The binder covers two exposed strand edges, the largely hydrophobic surface between them and a neighbouring methionine-rich helix on the NAC-A/B domain of the nascent polypeptide-associated complex protein from Methanosarcina acetivorans.

Target sequence: GMNPAKMKQMMKQMGIDVKELKDVKEVIIKTADSNIVIENANVTIMTVQGSETYQIVGDAKEVPKSLEI

Starting minibinder, 81 residues: EVRIVIELDEGSESEFELDGINIYQRVYEAESDDDKYIWYAFEFRLDGKTIFILATFPADDEDAEELALELLRVVIEFLSQ

The binder's first strand pairs with the target edge from Lys25 to Lys30. Its fifth strand lies along the other edge, around target Tyr54 to Ala60, and its helix reaches the methionines. Every structure and effect reported here is computed rather than measured. Each candidate carries one or more swaps made in the binder and is compared with its parent, the best design up to that point.

Change: Lys49Glu and Ser80Arg. Predicted effect on the binder's hold on the target: neither tighter nor looser. On the fifth strand, position 49 trades a glancing contact with target Asp59 for one with Val57, while helix position 80 has no lasting contact in either form. Both seem too peripheral for their charge to matter, and the parent stays.

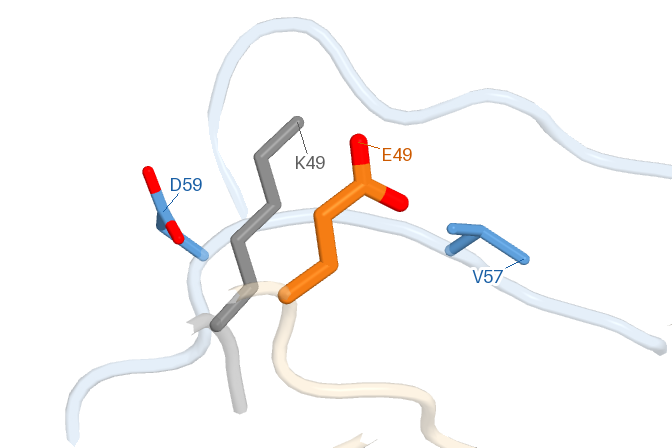
Lys49Glu beside target Val57 and Asp59, with the old side chain gray, the new one orange and target residues blue. Throughout, dashed lines are the polar contacts of just the one model drawn; the text goes by what most predictions agree on, which may be fewer bonds.

As for Ala55Lys with Val75Asn, the binder is predicted to bind better. Fifth-strand Ala55 only grazes target Thr53 and Tyr54, whereas the longer lysine lies against Glu52 and Thr53 and hydrogen-bonds to Ser51. On the helix, Asn75 replaces valine's packing against target Gln55 with a hydrogen bond. Both swaps give polar target residues a polar partner, so either could explain the gain. Both are carried forward.

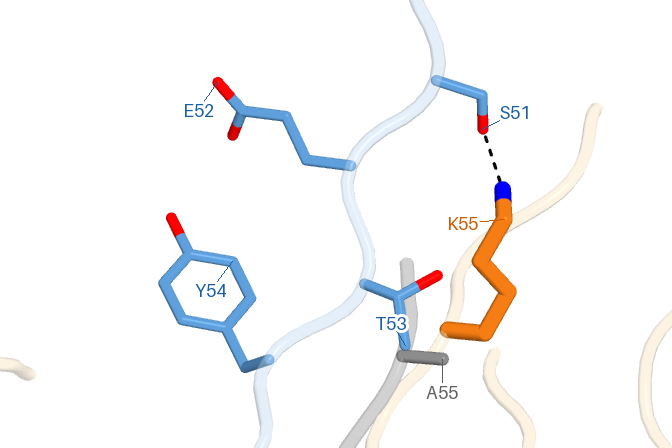
Ala55Lys with target Ser51, Glu52, Thr53 and Tyr54.

Our model suggests that Glu7Tyr, Leu54Ala and Glu77Asn together severely hinder recognition of the target. In the parent, first-strand Glu7 rests on target Lys30, helix Glu77 skims Met2, and fifth-strand Leu54 nestles against Ile29 and Ile56. The candidate cannot be placed reliably, so its contacts are unknown. A cavity left by the shortened leucine is a plausible cause, though that swap is not isolated. The parent stays.

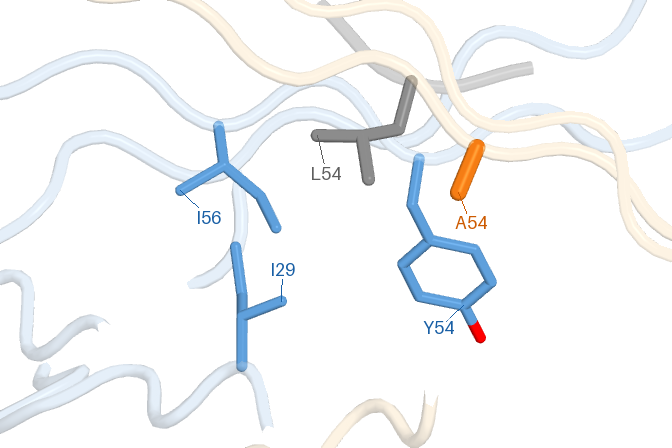
Leu54Ala with target Ile29, Tyr54 and Ile56.

When Val5Glu, Phe52Leu and Leu71Ile are applied, contact with the target is expected to weaken. Fifth-strand Phe52 spans target Ile29, Ile36, Ile38 and Ala60; leucine keeps the backbone bond to Ile56 but loses that packing. First-strand Glu5 gains a salt bridge to target Lys30, and helix Ile71 settles against Thr53. These additions apparently cannot make up for the missing ring, and the set is dropped.

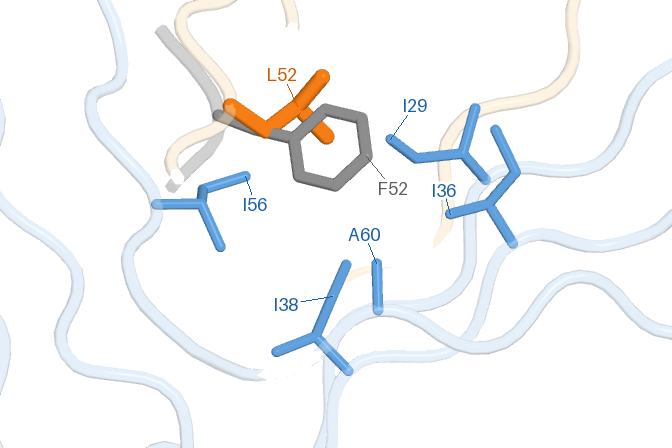
Phe52Leu with target Ile29, Ile36, Ile38, Ile56 and Ala60.

Swap: Glu77Ser; computed standing against the parent: about level. This helix position gives up only a faint contact with target Met2. Elsewhere, binder Phe78 gains target Met11, while binder Phe52 and Leu54 each lose some packing. The glutamate looks dispensable, but serine offers no advantage and is not kept.

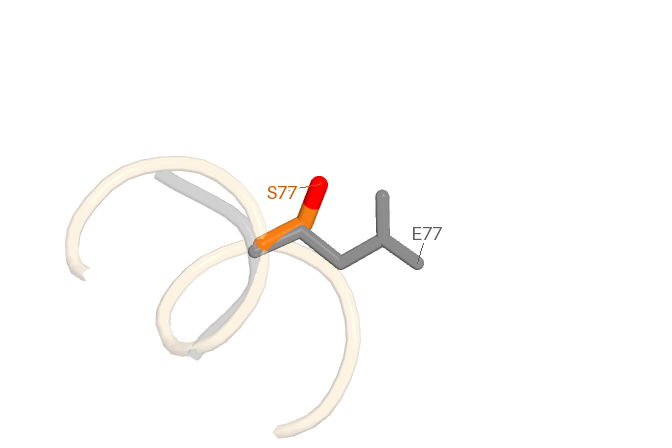
Glu77Ser, with the old binder laid onto the new pose and no target residue near enough to draw.

The predicted affinity of the Ile4Ser, Thr50Asn and Lys55Pro candidate is lower than the parent's. First-strand Ile4 sits among target Val24, Val27 and Val43 and makes backbone bonds to Glu26 and Ile28; with the small, polar serine, all of this goes. Pro55 retains target Thr53 but loses Ser51 and Glu52, while Asn50 keeps threonine's contacts. A loosened first strand may be responsible, as may proline's poor fit in the fifth. None is kept.

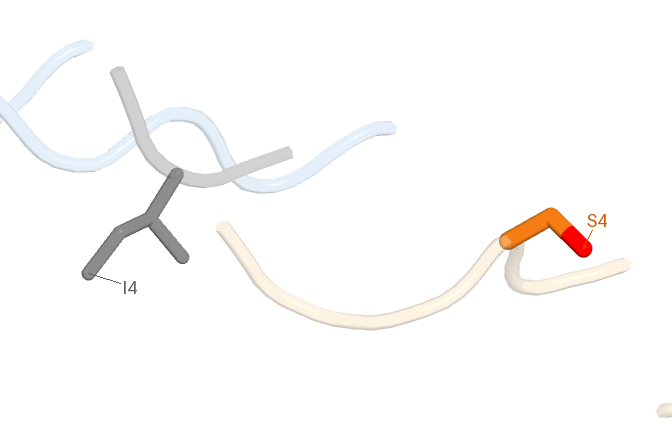
Ile4Ser, with the old binder overlaid on the new pose and no target residue within drawing range.

Change: Lys55Thr, Thr56Lys and Phe78Leu. Modelled effect on the binder's hold: about the same. Thr55 keeps target Thr53 but loses the bond to Ser51, and binder Asn75 loses its bond to target Gln55. In return, Lys56 pairs its backbone with target Glu52, and helix Leu78 touches Met11 as well as Met7. Gains and losses may cancel, and the parent stays.

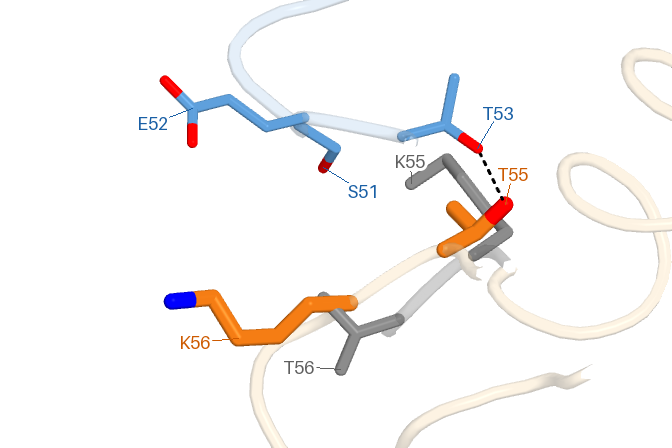
Lys55Thr and Thr56Lys with target Ser51, Glu52 and Thr53.

As for Asp9Asn, the binder is predicted to bind about as well as before. At the start of the second strand, aspartate just brushes target Ala32, and asparagine finds no stable partner. The charge here seems to contribute little, and the swap is not carried forward.

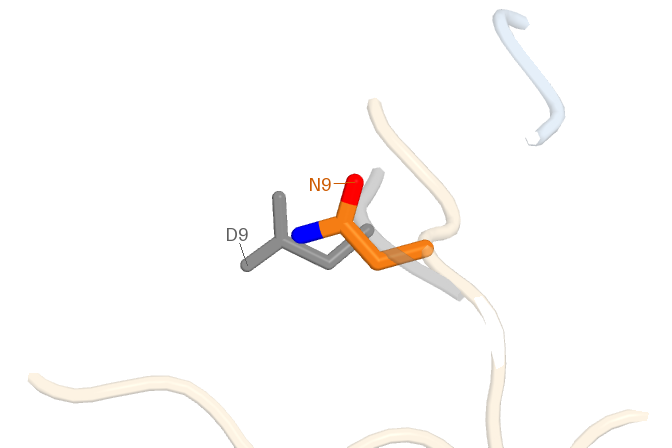
Asp9Asn, with no target residue close enough to draw.

Our model suggests that Glu7His, Glu10Gly and Leu54Asn hinder recognition of the target. No trustworthy placement emerges for this candidate. In the parent, Glu7 leans on target Lys30, second-strand Glu10 is away from the interface, and Leu54 meets target Ile29 and Ile56. A polar amide would suit those isoleucines poorly, although glycine could also destabilize its own strand. The parent stays.

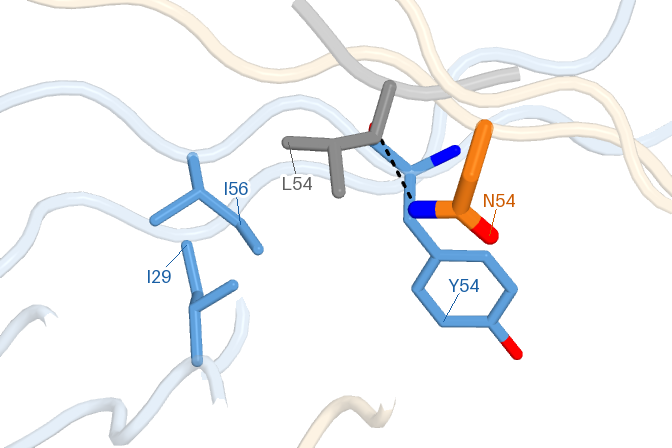
Leu54Asn with target Ile29, Tyr54 and Ile56.

When Leu8Val is applied, contact with the target is expected to strengthen. This loop residue, just past the first strand, keeps its backbone bond to target Lys30 while its side chain shifts from Ile29 to Thr31. Farther away, binder Lys55 gains a bond to the backbone of target Glu52, and the helix adds packing against target Val48 and Gln55. The benefit may come from this wider resettling, since the local exchange hardly explains it. Val8 joins the parent.

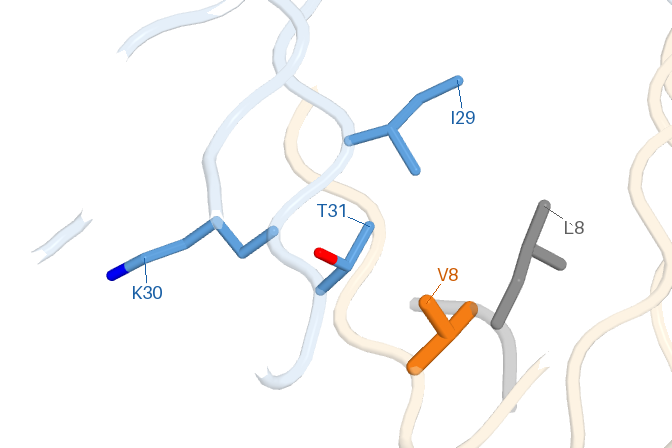
Leu8Val with target Ile29, Lys30 and Thr31.

Swap: Leu54Tyr; computed standing against the parent: far below it. Leucine fits against target Ile29 and Ile56 and pairs its backbone with target Tyr54. With tyrosine in its place, the complex has no dependable predicted arrangement. The loss belongs to this position alone, and suggests that a bulky, rigid ring with a hydroxyl tip does not fit the space. Leucine stays.

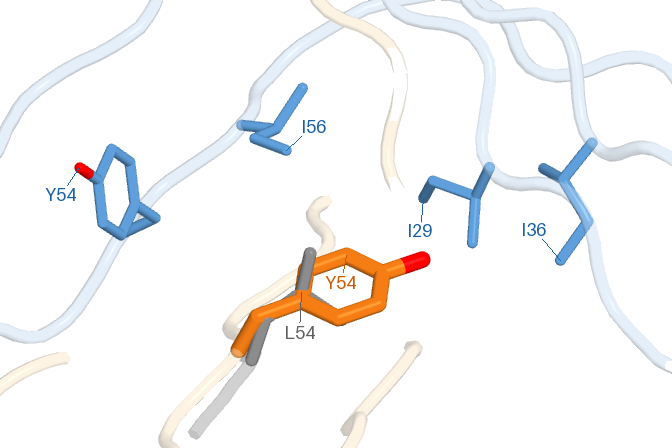
Binder Leu54Tyr with target Ile29, Ile36, Tyr54 and Ile56.

The modelled affinity of the Lys49Tyr, Asn75Met and Gln81Val candidate is lower than the parent's. Helix Asn75 hydrogen-bonds to target Thr53 and Gln55; methionine lies against Met46 and Gln55 but does not replace those bonds. Tyr49 meets target Val57 as lysine does, and terminal residue 81 remains marginal. The lost polar pairing may contribute, along with shifts in helix packing. The set is dropped.

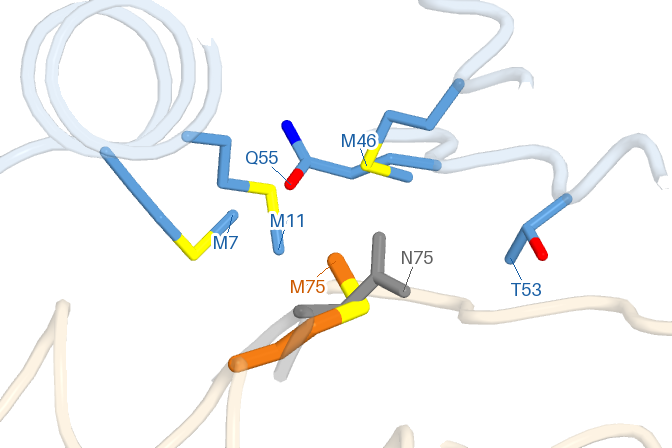
Asn75Met with target Met7, Met11, Met46, Thr53 and Gln55.

Change: Arg3Glu and Leu71Met. Predicted effect on the binder's hold: neither tighter nor looser. First-strand Arg3 forms a salt bridge with target Glu26, whereas Glu3 puts a like charge beside it and also touches Ile28. On the helix, Met71 keeps target Val48 and loses Thr53. The charge reversal is tolerated here, perhaps because water screens the pair. The parent stays.

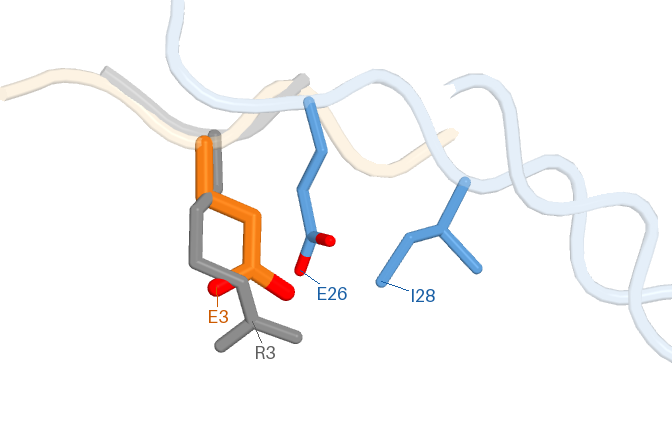
Arg3Glu with target Glu26 and Ile28.

As for Arg3Glu with Val5Ala and Gln81Val, predicted binding ends up much as before. The salt bridge to target Glu26 again becomes a like-charge pair, Ala5 only skims the target Lys30 that valine rests on, and Val81 loses the faint terminal contacts. The side chains at binder positions 3 and 5 seem to carry little of the interface. Nothing is carried forward.

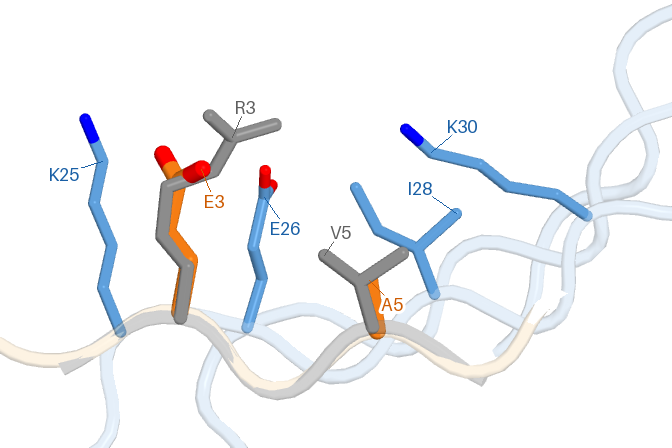
Arg3Glu and Val5Ala with target Lys25, Glu26, Ile28 and Lys30.

Our model suggests that Ile6Phe, Ala41Leu and Glu70Ala enhance recognition of the target. First-strand Phe6 preserves the backbone bonds to target Ile28 and Lys30 and adds ring packing against Val27, Ile29 and Tyr54. From the fourth strand, Leu41 reaches target Ile29, which alanine does not, while helix position 70 stays out of contact. The larger side chains probably fill the hydrophobic centre better, even as binder Leu54 loses its packing there. All three enter the parent.

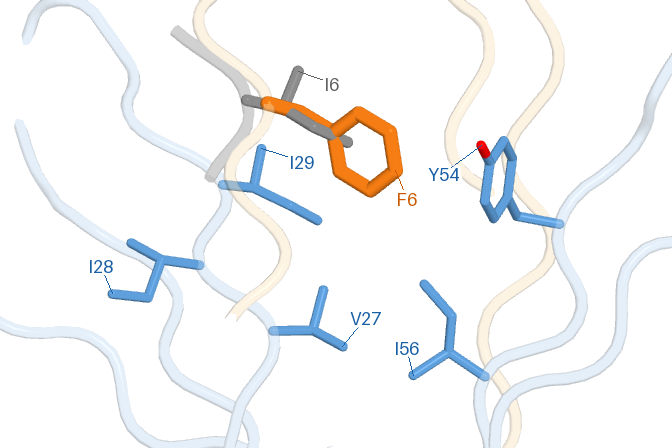
Ile6Phe with target Val27, Ile28, Ile29, Tyr54 and Ile56.

When Glu1Pro, Phe16Leu and Leu54Tyr are applied, contact with the target is expected to weaken. Terminal Pro1 rests on target Lys25 as glutamate does, and second-strand position 16 stays off the interface. The new tyrosine keeps the backbone bond to target Tyr54 and packs against that residue, but binder Thr50 loses its bonds to target Gly58 and Asp59. The ring may displace the fifth strand, in keeping with its poor showing alone. The parent stays.

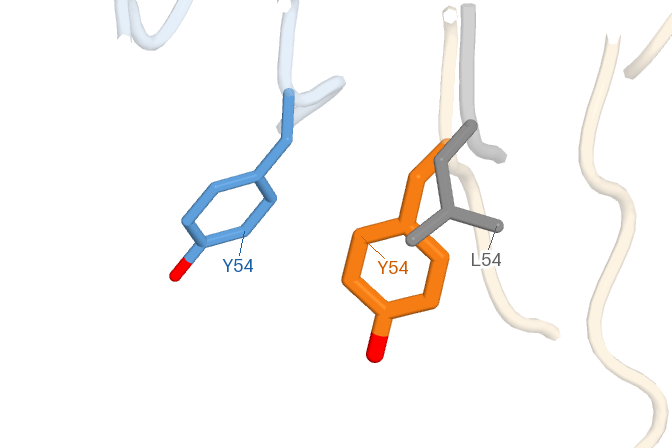
Binder Leu54Tyr beside the target's own Tyr54.

Swaps: Ile4Val and Arg26Tyr; computed standing against the parent: below it. Val4 keeps its backbone bonds and its contacts with target Val24 and Val27, but, one carbon shorter, no longer reaches Val43. On the third strand, Tyr26 loses arginine's contact with target Ile36. Either loss of packing could account for the decline, and neither swap is kept.

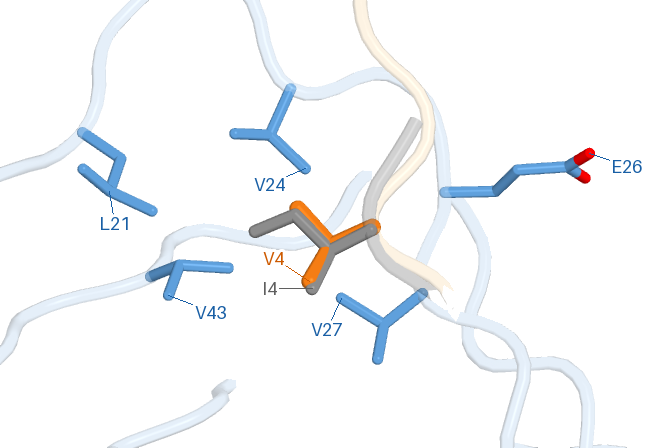
Ile4Val with target Leu21, Val24, Glu26, Val27 and Val43.

The predicted affinity of the Glu1Pro, Val8Leu and Tyr24Arg candidate is higher than the parent's. Third-strand Tyr24 has no regular partner, whereas arginine forms a salt bridge with target Glu62, though binder Glu43 also comes near that acid. Leu8 returns from target Thr31 to Ile29, and its neighbour Asp9 gains a backbone bond to target Ala32. Pro1 still meets target Lys25. The new bridge and longer strand pairing may both help, but neither is isolated. All three swaps are kept.

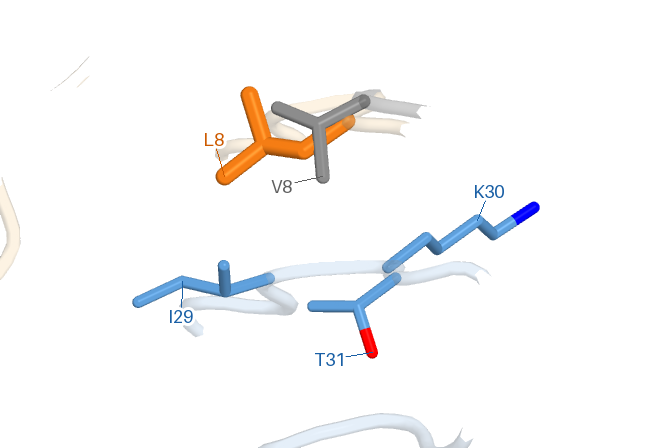
Val8Leu with target Ile29, Lys30 and Thr31.

That candidate is the best design overall: PVRIVFELDEGSESEFELDGINIRQRVYEAESDDDKYIWYLFEFRLDGKTIFILKTFPADDEDAEELALALLRVNIEFLSQ

It differs from the start by Glu1Pro, Ile6Phe, Tyr24Arg, Ala41Leu, Ala55Lys, Glu70Ala and Val75Asn, with position 8 back at leucine. Its interface is modelled with confidence, and it is predicted to bind far better than the starting design.

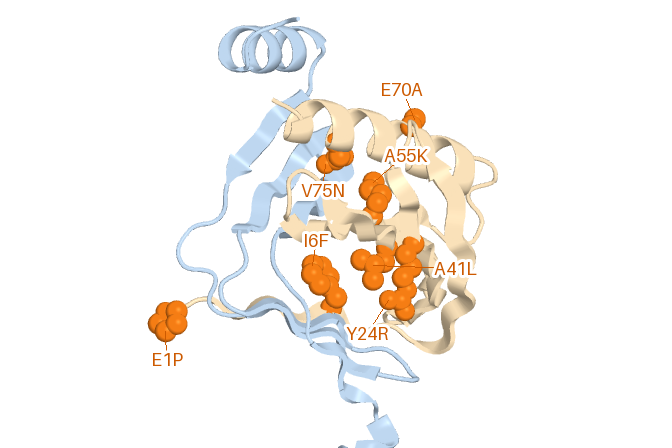
The whole final complex, with the target pale blue, the binder pale orange and side chains that differ from the start as orange spheres.

The predictions favor a binder that pairs its backbone with both target edges and fills the space between them with closely fitted hydrophobic side chains. That means isoleucine at binder position 4, long enough to reach target Val43, phenylalanines at 6 and 52, and leucines at 41 and 54. Position 8 accepts valine or leucine, with valine ahead in the only direct comparison. Around this centre, the favored designs offer polar partners: Lys55 for target Ser51 and Glu52, Asn75 for target Gln55, and Arg24 for target Glu62. A hydrophobic residue at 78 meets the target's methionines. Most of these preferences are inferred from grouped swaps, while binder positions 3, 5, 9, 49, 77 and 80 appear more permissive.

The clearest thing to avoid is replacing binder Leu54, since every candidate with a smaller, polar or aromatic residue there is predicted to bind worse. The predictions also disfavor combinations that shrink Ile4 or Phe52, put proline in the fifth strand, or exchange Asn75 for methionine.